Researcher: The binder covers a strand surface on a DUF2845 domain-containing protein, along with neighbouring loops. It is an antibody Fv, with its heavy chain (HC) and light chain (LC) each numbered sequentially.

Target: MNRLLMQLTALGTAAGMALLCTHLHAAMRCAGGLIDEGDSMDQVMQQCGEPDQRETTPQYIEADGFPAEGSVNEEDWVYGPDNGMYRYLHFIDGKLVRLRSQRN

Starting design: VH: QVQLVESGGGLIQPGGSLRLSCAASGFTFSIYDMSWVRQAPGKGLEWVSVIDPFGNTQYADSVKGRFTISRDNSKNTLYLQMNSLRAEDTAVYYCARLVLGSLSSAYWGQGTLVTVSS VL: QSALTQPPSASGSPGQSVTISCTGTSSNIGASDDVSWYQQHPGKAPKLMIYEVSLRPSGVPDRFSGSKSGNTASLTVSGLQAEDEADYYCSSVDVSTPSVVFGGGTKLTVL

Backbone model:
Amino acid sequence: MNRLLMQLTALGTAAGMALLCTHLHAAMRCAGGLIDEGDSMDQVMQQCGEPDQRETTPQYIEADGFPAEGSVNEEDWVYGPDNGMYRYLHFIDGKLVRLRSQRN
Amino acid sequence: QVQLVESGGGLIQPGGSLRLSCAASGFTFSIYDMSWVRQAPGKGLEWVSVIDPFGNTQYADSVKGRFTISRDNSKNTLYLQMNSLRAEDTAVYYCARLVLGSLSSAYWGQGTLVTVSS
Amino acid sequence: QSALTQPPSASGSPGQSVTISCTGTSSNIGASDDVSWYQQHPGKAPKLMIYEVSLRPSGVPDRFSGSKSGNTASLTVSGLQAEDEADYYCSSVDVSTPSVVFGGGTKLTVL
């Protein structure tokens, strides 16, 4: 039985999966150590340094001075490229909730 | 304030072509994955295509080979070139910005209607 | 036919809870946490309510919650309000095709 060739029907899907699978969950190693979901922005900054790109969506505050219902502070950080690797971090209220890596 | 505004829809005969545009503002366009999602009248949502910041793409089987997604990061614009249009392509076409690192559609435009009819 | 199966309708009275199911396969909901829920009012664009199974985007109240078990994802709407009357769609990555797939939608009625 040729196990290699029996699985090659997924070659087209494997190439297409590069985009869709680049969003798989993965722990991230930085020069300062390993980071993972649940870490604070300060911890990630200390371990990984400044992101190469950053997008901030501040919590919406209504005229009465209180946050709109369900409003949160969001941060999107991008590290890379580092040897073709990009790393995407999504923070809610200062806590890392989604970490993804993508090799281009 | 994130905004996505689709344009280019209209009435076209089967076999024809249309190009849709989606003008984006209020965010750093160049770092987000973008997608097209369509909805036939009275029907549910159907994923069409996605493009990442580097120009890598994926398509639904129903449109593969006929539709081409592209982006121009210098113009903050997403495109959908639709060729060889069929009646079943009749739908409202939505532009979406995805959650960073996810294939979930976080922000949606209001859509542009494409009608393919003889 | 939709790749993900949702009930065509659901209903509840104001203040009650309702749960909408979304059943897929081991190649989509069973394989990926990239599972999301969208609310759509008539004539409007969809709105993201839940992503990554259970996370809420900014502006979505905590009476909306999501979960999954095996090949089935669930959206629970507690403290039901009149404005919750809408169509609800689930979505997942399918790693076998590969693609993004949607459920057929559930019309939620507030009685």
């Amino acid at each position: 039985m040729n196990r290699l060739l029996m699985q090659l029907t997924a070659l087209g899907t494997a190439a297409g999966m590069a985009l869709l699978c680049t969003h798989l969950h993965a722990a991230m190693r930085c020069a300062g150590g390993l980071i993972d979901e649940g870490d604070s922005m300060d911890q990630v900054m200390q371990q990984c340094g400044e992101p190469d790109q950053r997008e901030t969506t501040p919590q919406y505050i209504e005229a009465d001075g209180f946050p709109a219902e369900g409003s949160v502070n969001e941060e999107d950080w991008v590290y890379g490229p580092d040897n073709g690797m990009y790393r995407y971090l999504h923070f809610i209220d200062g806590k890392l909730v989604r970490l993804r890596s993508q090799r281009n | 304030q994130v905004q996505l505004v689709e344009s280019g829809g209209g009435l076209i005969q089967p076999g024809g072509s249309l190009r849709l545009s989606c003008a984006a503002s209020g965010f750093t366009f160049s770092i987000y994955d973008m997608s097209w999602v369509r909805q036939a009248p009275g029907k549910g949502l159907e994923w069409v295509s996605v493009i990442d910041p580097f120009g890598n793409t994926q398509y639904a089987d129903s449109v593969k080979g006929r539709f081409t997604i592209s982006r121009d990061n210098s113009k903050n614009t997403l495109y959908l070139q639709m060729n060889s249009l069929r009646a079943e392509d009749t739908a409202v076409y939505y532009c979406a910005r995805l959650v960073l690192g996810s294939l979930s559609s976080a922000y949606w435009g209001q859509g542009t209607l494409v009608t393919v009819s003889s | 036919q939709s790749a993900l199966t949702q009930p065509p309708s659901a209903s509840g009275s104001p203040g009650q809870s309702v749960t909408i199911s979304c059943t897929g396969t081991s190649s989509n909901i069973g394989a990926s946490d990239d599972v999301s829920w969208y609310q759509q009012h008539p004539g409007k664009a969809p709105k993201l309510m839940i992503y990554e199974v259970s996370l809420r985007p900014s502006g979505v109240p905590d009476r909306f919650s999501g979960s999954k078990s095996g090949n089935t994802a669930s959206l629970t709407v507690s403290g039901l309000q009149a404005e919750d009357e809408a169509d609800y769609y689930c979505s997942s990555v399918d790693v076998s095709t590969p693609s993004v797939v949607f459920g057929g939608g559930t019309k939620l009625t507030v009685l």

How do they meet?

Modeller: All structures and binding outcomes here are computed, not measured. The HC lies against target Glu55, Asp76, Tyr86 and Tyr88, while the LC reaches target Glu74, His90 and Arg98. Both touch the loop carrying target Leu20.

Researcher: Taking that design as the reference, what does HC G101I in CDR-H3 do?

Modeller: It is predicted to strengthen binding. Glycine only grazes the target, whereas isoleucine rests against target Tyr88, His90, Arg98 and Arg100, and HC Leu100 gains a backbone hydrogen bond to Arg100. The branched side chain probably fills space between the rings and the arginines' hydrocarbon stems. This mutant becomes the reference.

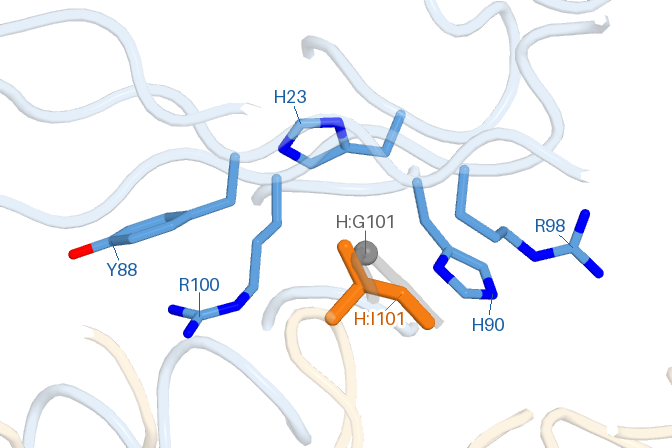
HC G101I, with the old side chain in gray, the new in orange, and target residues including Tyr88, His90, Arg98 and Arg100 in blue. These views use one predicted model apiece and draw its polar contacts as dashes; the text counts only contacts that most of the models share.

Researcher: And HC P53I, in CDR-H2?

Modeller: Predicted affinity is lower. Isoleucine reaches target Tyr86 where proline had no lasting contact, but HC Ile101 loses target Arg100. Proline's rigidity may help shape this loop, and it stays.

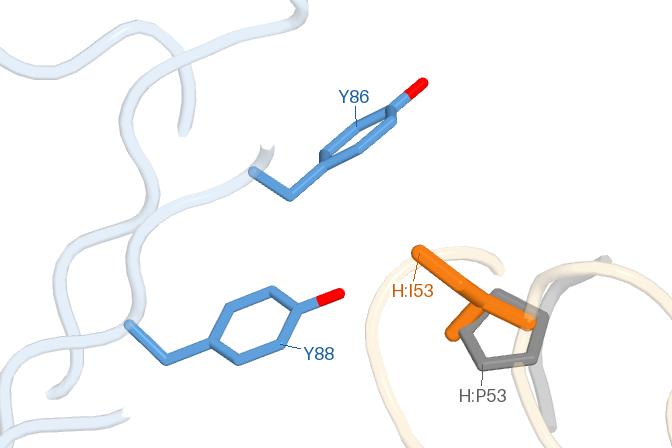
HC P53I near target Tyr86 and Tyr88, with the old binder overlaid on the new pose.

Researcher: What about HC Y32F in CDR-H1 together with LC L55V in CDR-L2?

Modeller: That mutant is expected to be a much weaker binder, and its placement is too uncertain to describe new contacts. In the reference, HC Tyr32 touches target Glu55 and hydrogen-bonds to Asp76, while LC Leu55 leans on target Arg98. Phenylalanine lacks the hydroxyl and valine is shorter, so either could contribute. Neither is kept.

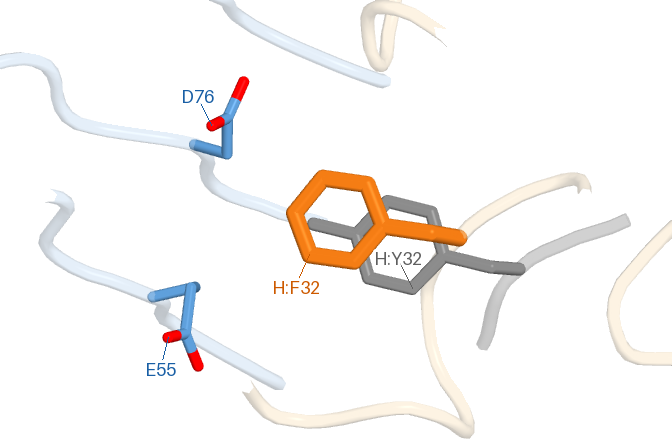
HC Y32F beside target Glu55 and Asp76.

Researcher: How does HC Q58Y in CDR-H2 fare when paired with HC I101T?

Modeller: The pair is predicted to weaken binding and is dropped. Neither residue at HC 58 holds a contact. Threonine keeps isoleucine's neighbours, though LC Ser58 slips off target Glu74. A smaller, more polar side chain may fill the site less well, but the two substitutions cannot be separated.

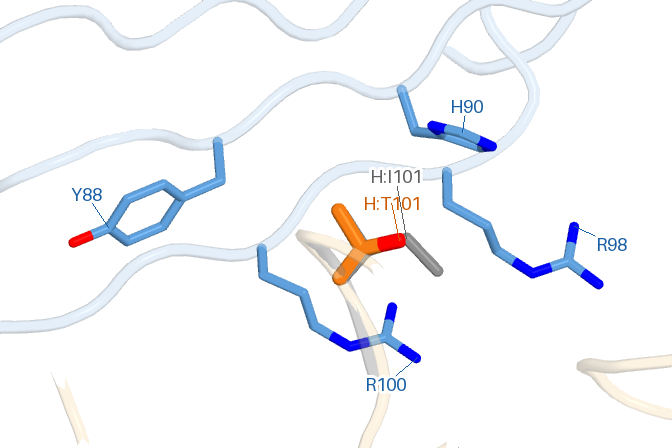
HC I101T among target Tyr88, His90, Arg98 and Arg100.

Researcher: What happens with HC V50L, in CDR-H2?

Modeller: Predicted affinity is about the same. The pose shifts, but neither side chain engages the target consistently, so valine remains.

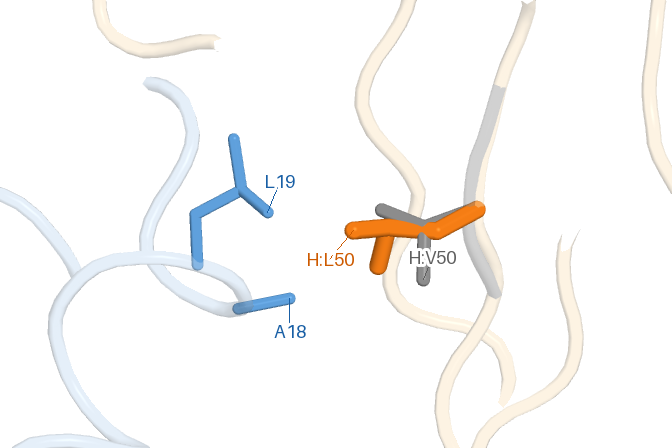
HC V50L near target Ala18 and Leu19, with the old binder superposed on the new pose.

Researcher: And HC Y107Q, in CDR-H3?

Modeller: This is expected to be a weaker binder. Tyrosine brushes target Thr57, and glutamine has no stable partner. The binder moves, bringing LC Val95 against target Leu8 and parting HC Ile101 from target Arg100. The ring may support the loop's position, and it is retained.

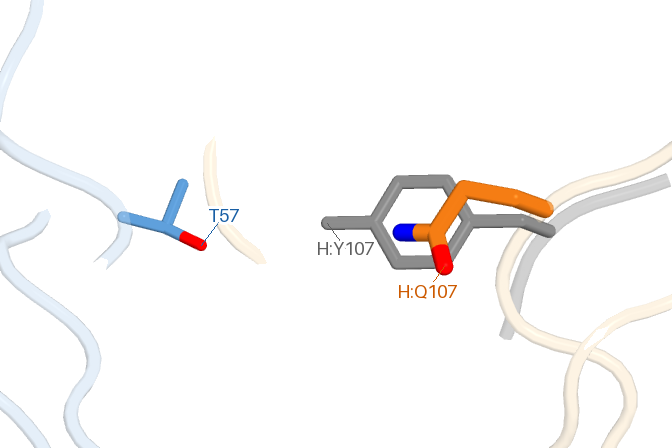
HC Y107Q near target Thr57.

Researcher: Does HC T57V in CDR-H2 alter anything?

Modeller: Predicted affinity is essentially unchanged. Threonine has no persistent contact, and the similarly sized valine only skims target Leu19. The reference stands.

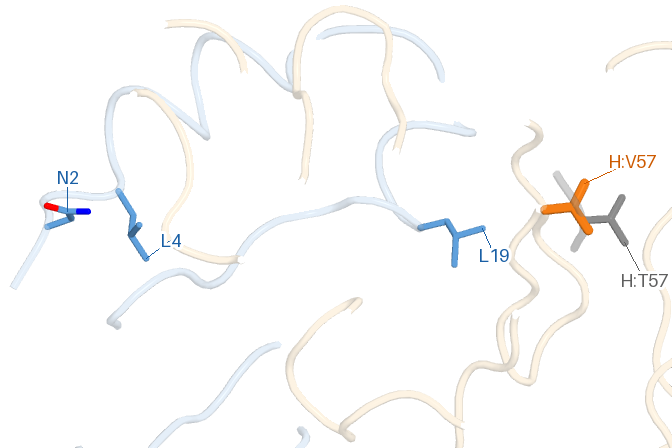
HC T57V near target Asn2, Leu4 and Leu19.

Researcher: What about HC L103N in CDR-H3 with LC V100I in CDR-L3?

Modeller: Together they are predicted to strengthen binding. Neither old residue holds the target steadily in the reference. Now both touch target Leu20, and the asparagine hydrogen-bonds to its backbone. The pose shifts, and HC Trp47, Val50 and Gln58 also close around that leucine. Burying it plausibly explains the gain, though neither substitution can be credited alone. Both enter the reference.

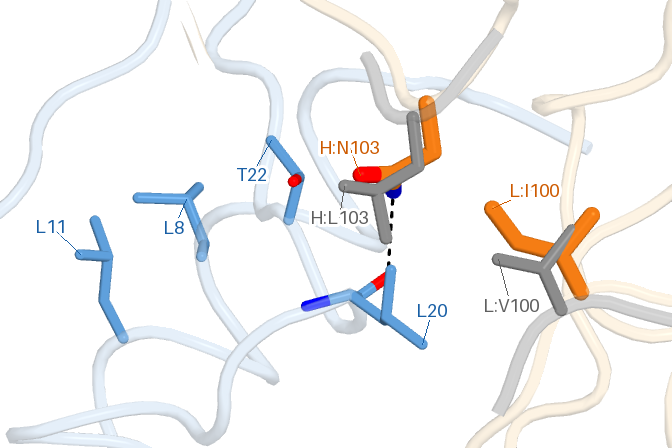
HC L103N and LC V100I with target Leu8, Leu11, Leu20 and Thr22.

Researcher: How does LC E52N in CDR-L2 compare?

Modeller: Its predicted affinity is lower. Glutamate forms a salt bridge with target Arg98, while neutral asparagine makes only glancing contact with Arg98 and Leu24. The lost charge pairing is the likely cost, so glutamate stays.

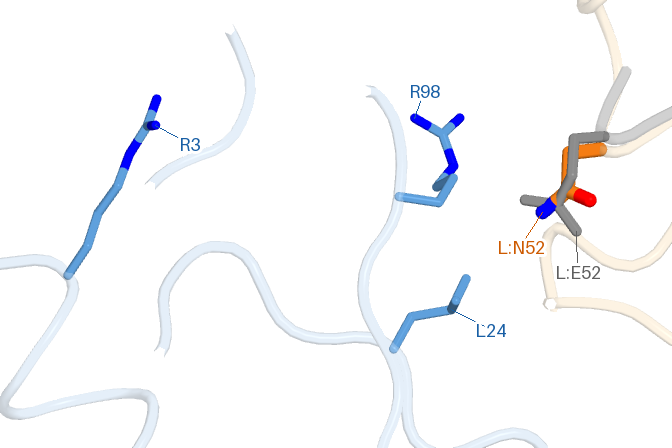
LC E52N near target Arg3, Leu24 and Arg98.

Researcher: And LC E52R, at the same position?

Modeller: It is predicted to weaken binding greatly. The salt bridge gives way to a positive charge beside target Arg98. HC Ile101 also loses target Tyr88, and LC Leu55 loses Arg98. Repulsion would explain why reversing the charge costs more than removing it. The reference is unchanged.

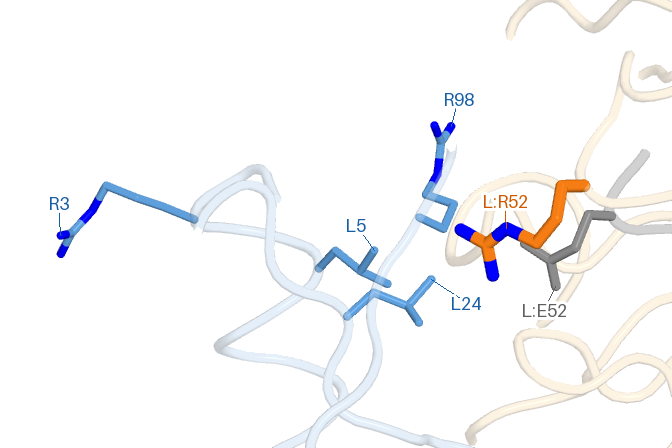
LC E52R near target Arg3, Leu5, Leu24 and Arg98.

Researcher: What does HC N56I do in CDR-H2?

Modeller: The mutant is expected to be a far weaker binder and is set aside. Asparagine lightly touches target Leu19, and isoleucine makes no regular contact. HC Asn103 loses its hydrogen bond to the backbone of target Leu20, but these small changes do not explain so large a drop.

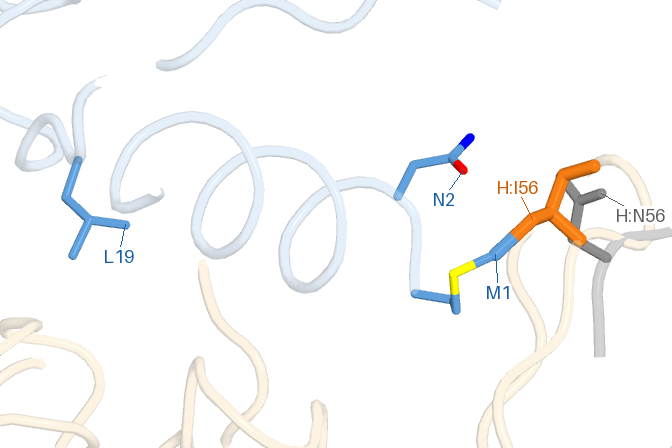
HC N56I near target Met1, Asn2 and Leu19.

Researcher: What about LC P57K, in CDR-L2?

Modeller: Predicted affinity is higher. Proline hardly reaches target Val72 and Glu74, whereas the long, positive lysine forms a salt bridge with Glu74, the likely source of the gain. LC Ser32 also meets target Thr22, and LC Glu52 nestles against target Arg98. The HC Asn103 hydrogen bond disappears here too, so it seems dispensable. This becomes the reference.

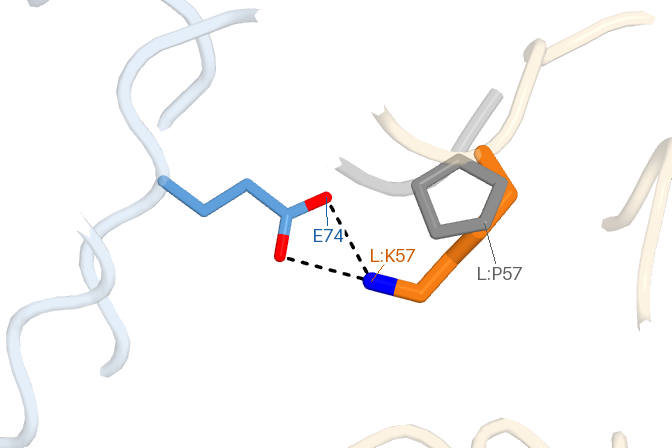
LC P57K beside target Glu74.

Researcher: And LC L55V on its own?

Modeller: It is predicted to weaken binding, so leucine stays. Leucine lies against target Arg98, while the shorter valine just skirts Arg98 and Ile92, suggesting that reach matters. The loss is smaller than when it accompanied HC Y32F. That hints that the tyrosine hydroxyl contributes too, although the reference has since changed.

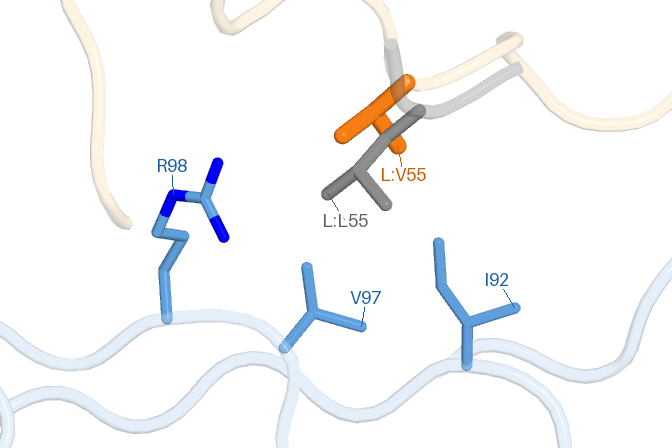
LC L55V near target Ile92, Val97 and Arg98.

Researcher: How does HC D52F in CDR-H2 turn out?

Modeller: Predicted affinity is much lower. Aspartate sits against target Leu19, whereas phenylalanine meets Leu20 and Gln102, and the pose shifts. HC Thr28 trades its hydrogen bonds with target Glu55 for one with Gln53. HC Tyr32 also leaves Glu55, while HC Ile31 picks up target Tyr86. The bulky ring appears to push CDR-H1 off its anchor, and aspartate is kept.

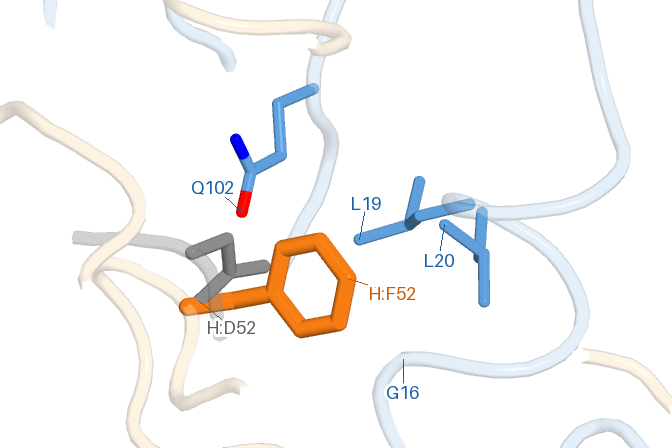
HC D52F with target Gly16, Leu19, Leu20 and Gln102.

Researcher: What about HC F27S, in CDR-H1?

Modeller: Predicted affinity hardly changes. Both residues are only marginally in contact with target Glu55, so the ring seems to add little at the interface. The substitution is not adopted.

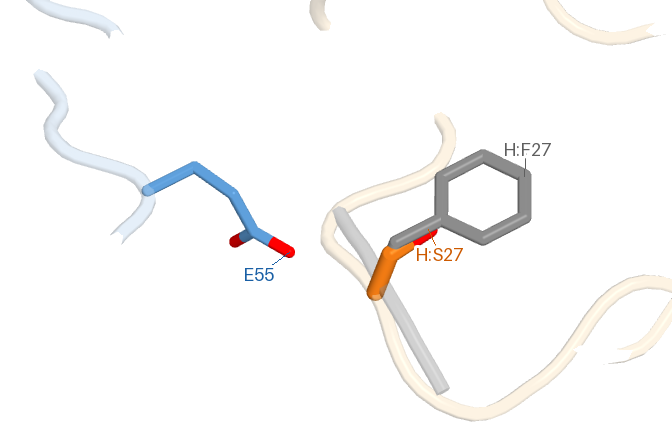
HC F27S near target Glu55.

Researcher: Which design comes out best overall?

Modeller: The one carrying HC G101I and L103N with LC P57K and V100I. It is expected to be a much stronger binder than the starting design, and its interface is predicted with confidence.

Final design: VH: QVQLVESGGGLIQPGGSLRLSCAASGFTFSIYDMSWVRQAPGKGLEWVSVIDPFGNTQYADSVKGRFTISRDNSKNTLYLQMNSLRAEDTAVYYCARLVLISNSSAYWGQGTLVTVSS VL: QSALTQPPSASGSPGQSVTISCTGTSSNIGASDDVSWYQQHPGKAPKLMIYEVSLRKSGVPDRFSGSKSGNTASLTVSGLQAEDEADYYCSSVDVSTPSIVFGGGTKLTVL

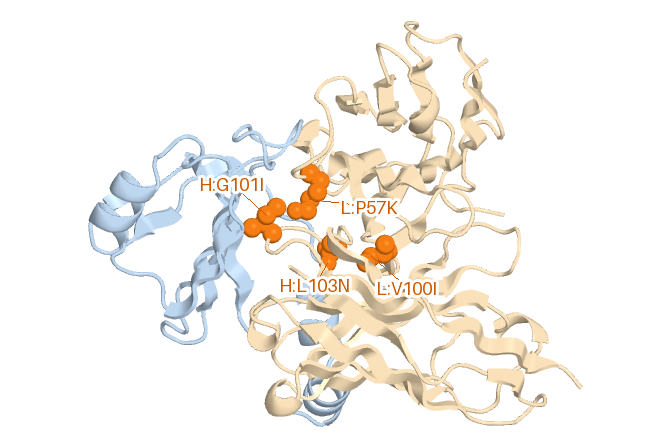
The final complex, with the target in pale blue, the binder in pale orange, and side chains that differ from the start as orange spheres.

Researcher: So what does this target want from a binder?

Modeller: The predictions favor filling two sites. One lies among target Tyr88, His90 and Arg98 and suits a hydrophobic isoleucine at HC 101. The other surrounds target Leu20, enclosed by both chains when HC Asn103 and LC Ile100 are present together.

They also favor matched charges: glutamate at LC 52 for target Arg98, with leucine at LC 55 alongside, and lysine at LC 57 for target Glu74. Hydrogen bonds run from HC Thr28 to target Glu55, from HC Tyr32 to target Asp76, and from LC Tyr51 to target His90, so those polar groups look worth preserving.

They argue against a neutral or positive residue at LC 52, a shorter one at LC 55, and a bulky ring at HC 52. HC Pro53, Asn56 and Tyr107 are best left alone despite little direct contact, since replacing each lowers predicted affinity.